Mutating a minibinder against an archaeal SprT-like protein

The target is an SprT-like domain-containing protein from an archaeon.

Target sequence: MNTDQALIIGKQILKQHNIFDWNIEIDRAKKRLGCCHWKTKKITLSKEFTELNNEAIILNTIKHEVAHIIAGYTAGHGQYWKVICKIVGCNDSRFVDSSIINRPKGKRIYICPICKETYTYNRILKRNYSCITCSTKNNNGKYTEKYKLILK

Starting binder sequence: SEDEEIRRLYELARAGDREAFEELVRRMVARHGLPAVAAQFNVSEAEIFRDVGAVFEGSESEILLDYILDDEDGDDRLVFLEWVDLALQ

The predicted pose of the binder on its target:
Amino acid sequence: MNTDQALIIGKQILKQHNIFDWNIEIDRAKKRLGCCHWKTKKITLSKEFTELNNEAIILNTIKHEVAHIIAGYTAGHGQYWKVICKIVGCNDSRFVDSSIINRPKGKRIYICPICKETYTYNRILKRNYSCITCSTKNNNGKYTEKYKLILK
Amino acid sequence: SEDEEIRRLYELARAGDREAFEELVRRMVARHGLPAVAAQFNVSEAEIFRDVGAVFEGSESEILLDYILDDEDGDDRLVFLEWVDLALQ
Repeated sequence: MNTDQALIIGKQILKQHNIFDWNIEIDRAKKRLGCCHWKTKKITLSKEFTELNNEAIILNTIKHEVAHIIAGYTAGHGQYWKVICKIVGCNDSRFVDSSIINRPKGKRIYICPICKETYTYNRILKRNYSCITCSTKNNNGKYTEKYKLILK
Repeated sequence: SEDEEIRRLYELARAGDREAFEELVRRMVARHGLPAVAAQFNVSEAEIFRDVGAVFEGSESEILLDYILDDEDGDDRLVFLEWVDLALQ
């Protein structure tokens, strides 16, 4: 979805819910679609996530953040927030199904030495991680040096 | 007090002190639990472990730190620090 269009629609949704003291902006988050910034009263949408995903996903994200504003900071993702999600018209699960979201890929490529599966991150890993596929199959889902991810 | 030490670490971390930021992450995870801190990023603890596609060998605070720092533009670092500031109110 185009980011300028997402901001226009986001401002319309804020106005529809009588929210006049919050704004909506673009940020460069790589790990999340959207966020409320309570001190500055702004919603931020990830540039890359917005560009990689369709309008339905981005509208649901905007409405999710609007539900937070209406429910209040202390409600978090609790029951009151879920009630507000139904009123606003967004998914009342705090997490969108990961299979339908297109995510930015990191520029650092790690590979499992055994199955050759690749994993991407935005920076060099400082800790030991192992391949989830191999660890699940052959080590009860636990870390093992045998499957340690290697910078390609 | 614990709150005074967290506020000191917060001010140092805002100024760019990396060790203070790492210690701040450890303390906030210890105080609130990983699920509560992860929620500030609209993610579950399970998503932090699962969405990176890898099995972890560190502490909960270390995986969260790696998650936050994998955002090279610092947006998630900002989100974390803003939350710490609100939590100290």

All structures here are predicted, and every effect on binding is a computational judgment of the modelled interface, not a measurement.

The first variant is E72Y + D85N. In the starting binder, our initial template, loop residue E72 forms a salt bridge with target K107, and D85 in helix 6 forms one with target K39. The calculation strongly disfavors the pair, and the binder cannot be placed reliably. Losing acids that face lysines is a plausible cause, though neither mutation can be singled out.

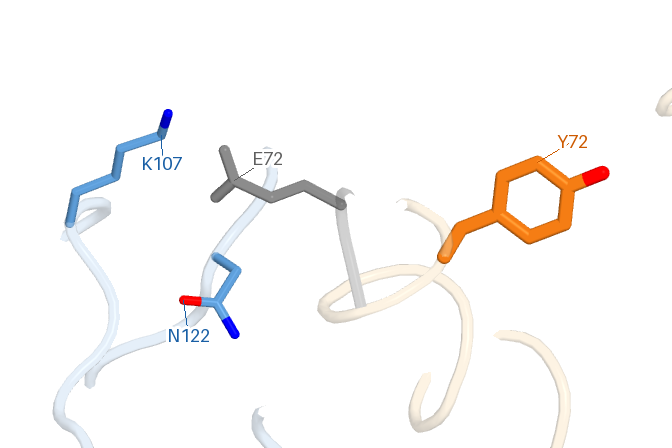
E72Y laid onto the starting pose near target K107 and N122, with the old side chain gray, the new one orange and target residues blue. Each close-up shows one of several predicted models, with close polar atoms joined by dashes; a bond that most other predictions lack is treated as absent in the text.

V52F changes a binder loop valine that rests against target Y121 and hydrogen-bonds to it through the backbone. It is expected to enhance affinity and becomes the template. The phenylalanine reaches target Y121, L125 and Y129, probably filling this hydrophobic patch better than valine can. The loop also shifts, with binder A54 taking over from V55 the backbone pairing with target S130.

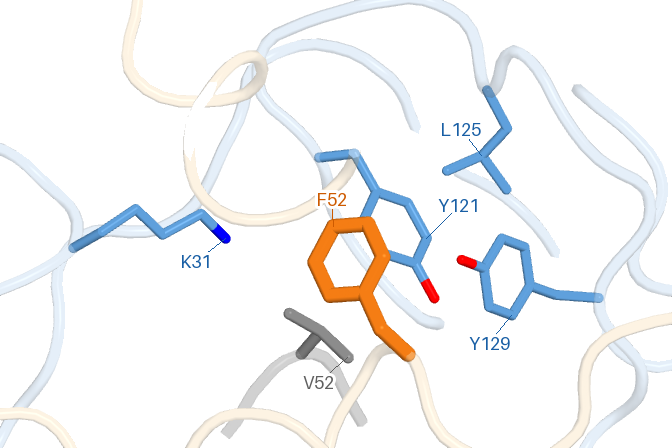
V52F, with the old binder laid onto the new pose, beside target K31, Y121, L125 and Y129.

In F41L + F56R, binder F41 only grazes target R32, while F56 lies against target Y143 and pairs its backbone with N128. The variant comes out ahead in the prediction, and both mutations are carried forward. L41 remains peripheral. R56 keeps the old contacts, leans on N128 and adds a salt bridge to target E145. That bridge may help, but the two mutations are not tested apart.

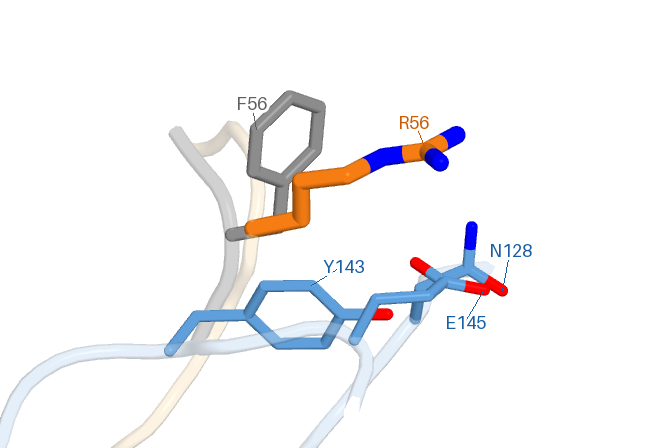
F56R beside target N128, Y143 and E145.

Y67W replaces a helix 5 tyrosine that lies against target K31 and hydrogen-bonds to its backbone. It is computed to be unfavorable, so the template stands. The tryptophan still covers K31, now bonding through its own backbone, but binder D51 loses target Y121 and binder A54 loses its pairing with S130. The cost may lie in these disturbances nearby.

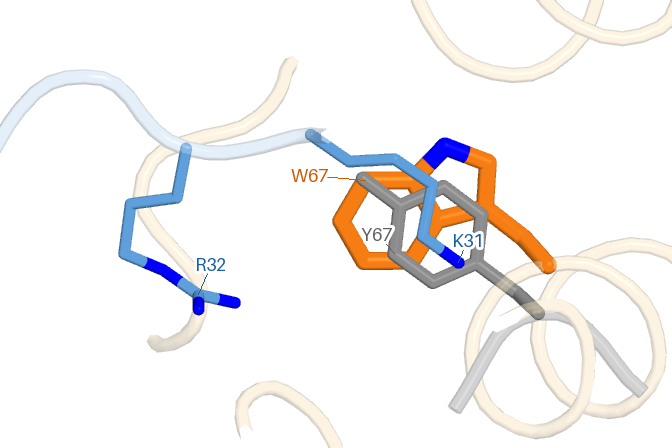
Y67W beside target K31 and R32.

S44A + E72W alters two binder loop residues: S44 touches target F95, and E72 by now only brushes target R123. The pair falls far behind in the prediction. A44 scarcely reaches target R94, W72 finds no stable partner, and binder N42 loses its hydrogen bond to target G34. Either a loosened loop or an exposed ring in place of an acid could be responsible.

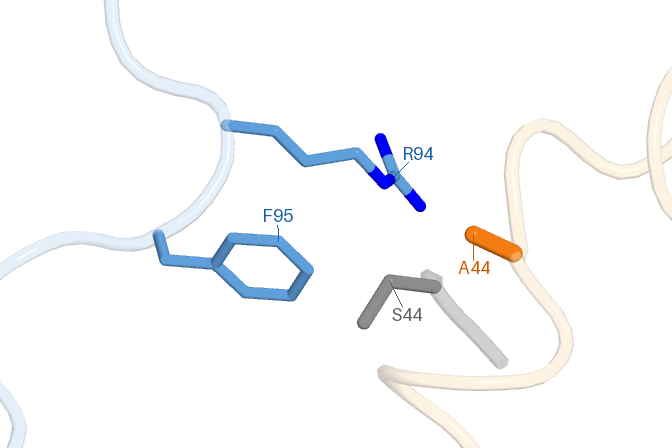
S44A near target R94 and F95.

A54V enlarges the binder alanine that sits on target S130 and pairs with its backbone. Predicted affinity is essentially unchanged, and the mutation is not kept. The valine preserves the pairing and reaches target I132, S135, G141, K142 and Y143, so a longer list of neighbors need not mean a better interface.

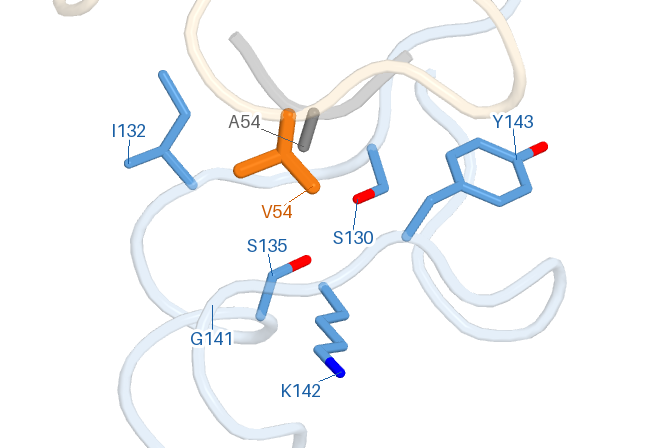
A54V among target S130, I132, S135, G141, K142 and Y143.

A54V + Y67W combines two earlier mutations, at the binder positions facing target S130 and K31. Together they are favored by the calculation and form the new template. V54 fills the same site as before while holding S130, and W67 lies on K31. Binder D70 trades its salt bridge with K31 for a backbone hydrogen bond, and binder D76 picks up that lysine. Since neither mutation helps alone, I suspect the valine steadies the loop enough to accommodate the tryptophan.

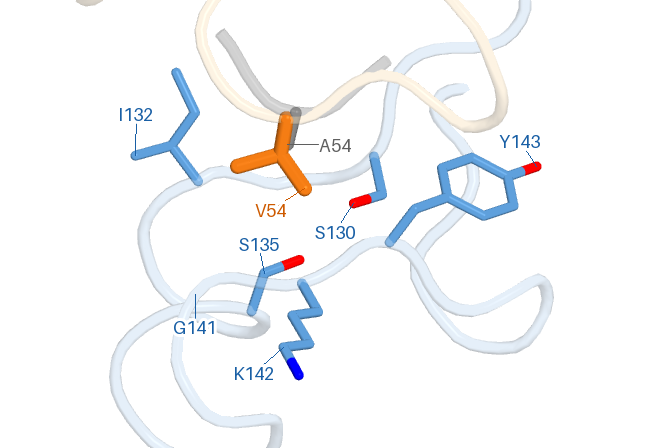
A54V, here in the double mutant, with target S130, I132, S135, G141, K142 and Y143.

In L41R + E82A, binder L41 is at the fringe of target R32, and E82 in helix 6 hydrogen-bonds to target H37. This variant is expected to reduce affinity sharply. R41 stays marginal, and A82 gives up the histidine and hardly touches target K39. Adding a base and removing an acid probably both suit this positively charged surface poorly, but their shares are unknown.

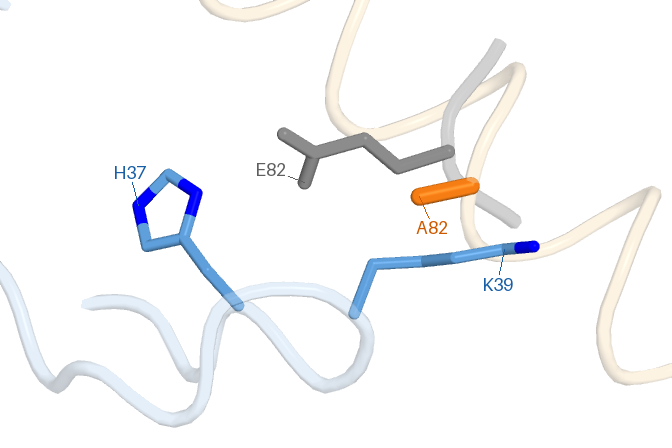
E82A near target H37 and K39.

E62R reverses the charge of a binder helix 5 glutamate that forms a salt bridge with target R127. It is computed to be strongly unfavorable. The new arginine still lies against R127, so attraction becomes repulsion, the likely reason for the loss.

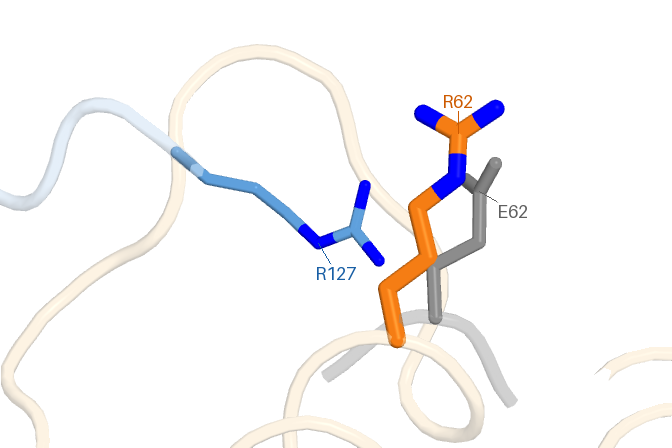
E62R beside target R127.

F52S + D85Q changes the binder phenylalanine on target Y121, L125 and Y129, along with the aspartate paired with target K39. The prediction puts it well behind the template. S52 retains only Y129, and Q85 holds K39 by a neutral hydrogen bond. The emptied hydrophobic patch is my main suspect, although the lost salt bridge may contribute.

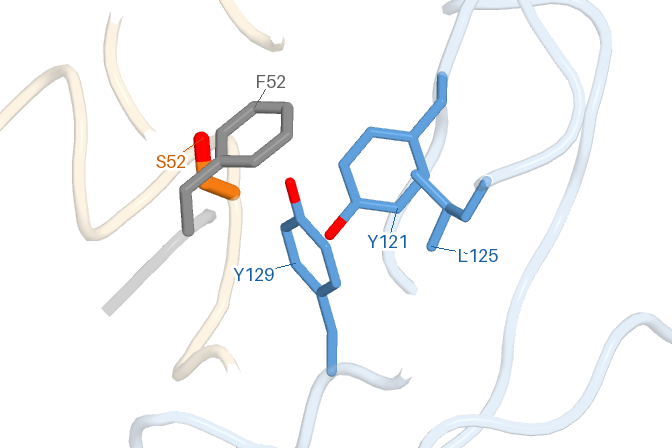
F52S with target Y121, L125 and Y129.

D71E + E82D swaps acid for acid in the binder. D71 skims target K31, N122 and R123, and E82 bonds to target H37. The calculation finds little difference, and the template is retained. E71 is just as peripheral, while the shorter D82 leaves H37 and rests on target K39. The histidine bond therefore looks dispensable, at least in this pair, which preserves the charge.

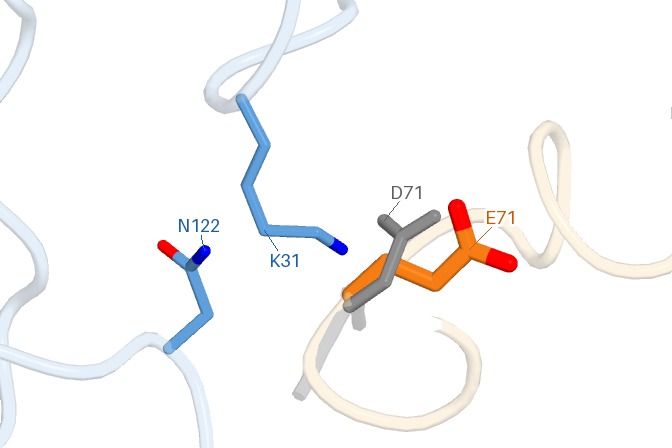
D71E near target K31 and N122.

W67Q puts glutamine in place of the binder tryptophan covering target K31. It is heavily disfavored by the calculation, which finds no dependable binding pose. Both tyrosine and tryptophan support a pose here, suggesting that the aliphatic part of the lysine needs a broad ring to lie against.

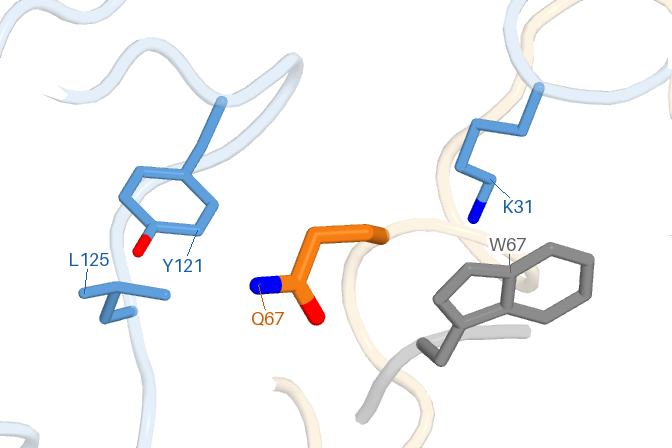
W67Q laid onto the template's pose, with target K31, Y121 and L125.

F52I + E72R changes binder F52, on the target's Y121, L125 and Y129 patch, and E72, at the edge of target N122 and R123. A large drop in affinity is predicted. I52 makes a backbone hydrogen bond to Y121 but packs only against Y129, and R72 has no lasting contact. Poorer filling and an added positive charge near target R123 are both possible causes.

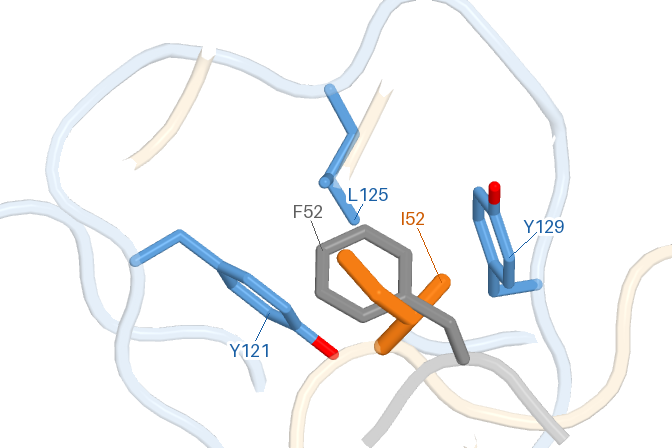
F52I beside target Y121, L125 and Y129.

In V54L + L69Y, binder V54 occupies the site lined by target I132, S135, G141, K142 and Y143, and L69 bonds through its backbone to target R123. The variant comes out behind in the prediction. L54 keeps the S130 pairing but packs only on I132 and G141, Y69 loses the bond to R123, and the salt bridge from binder E62 to target R127 disappears. Either larger side chain may be displacing its surroundings.

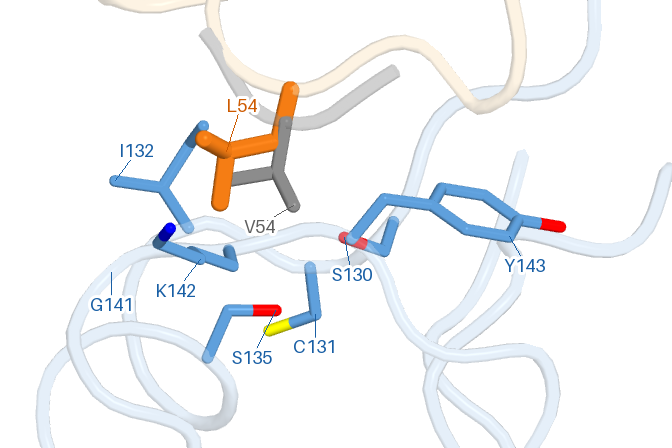
V54L among target S130, I132, S135, G141, K142 and Y143.

R50A truncates a binder helix 4 arginine that lies against target R103, like charge beside like. It is expected to reduce affinity substantially. A50 barely reaches target I132, while binder D51 loses its packing on target Y121 and V54 loses I132. Charge alone would suggest a gain, so the arginine's packing, or its support of the following loop, may outweigh any repulsion.

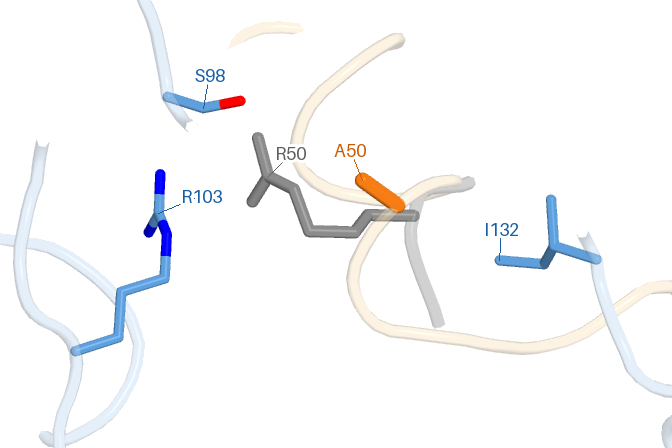
R50A near target S98, R103 and I132.

L86Q makes a polar residue of the binder leucine that touches target W38, K39 and Y73. It is computed to be about neutral and is not adopted. Q86 keeps only Y73, so this hydrophobic contact near the binder's C-terminus seems to contribute little.

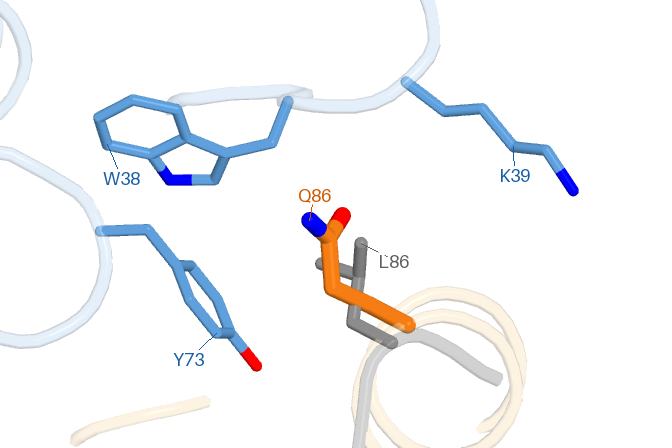
L86Q with target W38, K39 and Y73.

F52L + V55F moves the ring along the binder loop, from position 52, on target Y121, L125 and Y129, to position 55, where valine touches target R127 and Y129. The calculation disfavors it by a wide margin. L52 keeps both tyrosines but misses L125, and F55 finds no new partner. Apparently a ring at 55 cannot stand in for one at 52, and it may carry its own cost.

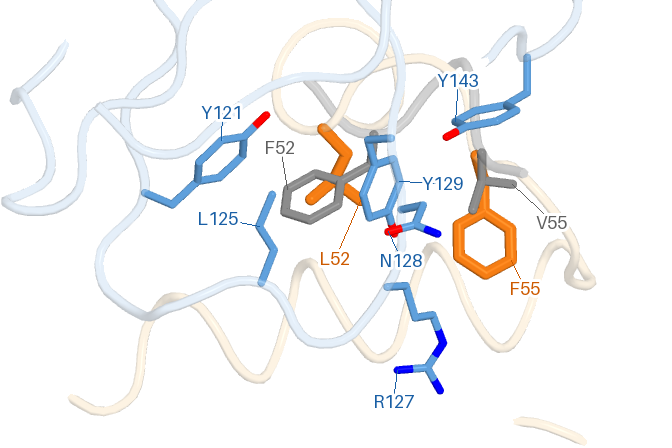
F52L and V55F with target Y121, L125, R127 and Y129.

F52I + D76S again alters binder F52 on the tyrosine patch, along with D76, which forms salt bridges with target K31 and R32. It is computed to be markedly unfavorable. I52 again packs only on Y129, and S76 keeps just a hydrogen bond to R32. Hydrophobic cover and charge pairing shrink together, and either could explain the result.

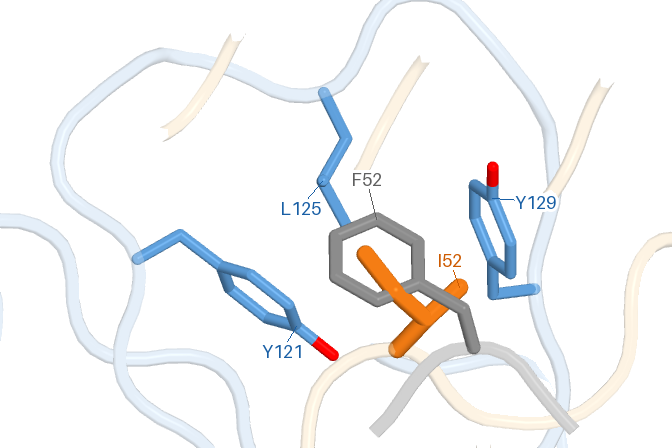
F52I, here combined with D76S, beside target Y121, L125 and Y129.

The best design is thus the template carrying F41L + V52F + A54V + F56R + Y67W. It comes out far ahead of the starting binder in the prediction, with a confidently modelled interface.

Final binder sequence: SEDEEIRRLYELARAGDREAFEELVRRMVARHGLPAVAAQLNVSEAEIFRDFGVVREGSESEILLDWILDDEDGDDRLVFLEWVDLALQ

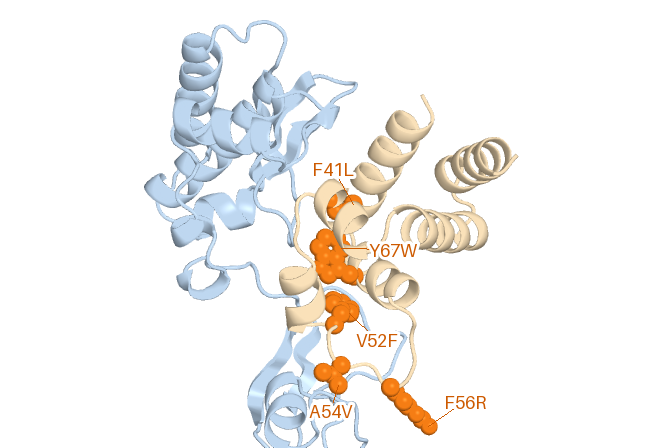
The final complex, with the target pale blue, the binder pale orange and the side chains that differ from the start as orange spheres.

For this target, the predictions favor a binder with two aromatic anchors. Phenylalanine at binder position 52 spans target Y121, L125 and Y129. It beats valine directly, and every variant with serine, isoleucine or leucine there does much worse, although each carries a second mutation. Position 67 needs a ring over target K31, with tryptophan favored only alongside valine at 54. That valine and binder R56 hold the loop against target S130 and N128 through backbone pairing.

Around these anchors, the modelled interface pairs acids with the target's basic residues: binder E62 and D66 with R127, D76 with K31 and R32, and D85 with K39, while binder D70 hydrogen-bonds to N122 and R123. Of these, only E62 is tested alone. Binder R50 is the exception to simple charge matching and is best kept. Position 86 tolerates glutamine, and positions 71 and 82 tolerate a joint exchange of acids.

The calculations argue against a positive charge facing target R127, glutamine at binder position 67 and alanine at 50. Less directly, they discourage shrinking 52, replacing the acid at 72 with an aromatic or basic residue, and adding bulk at 54 and 69 together.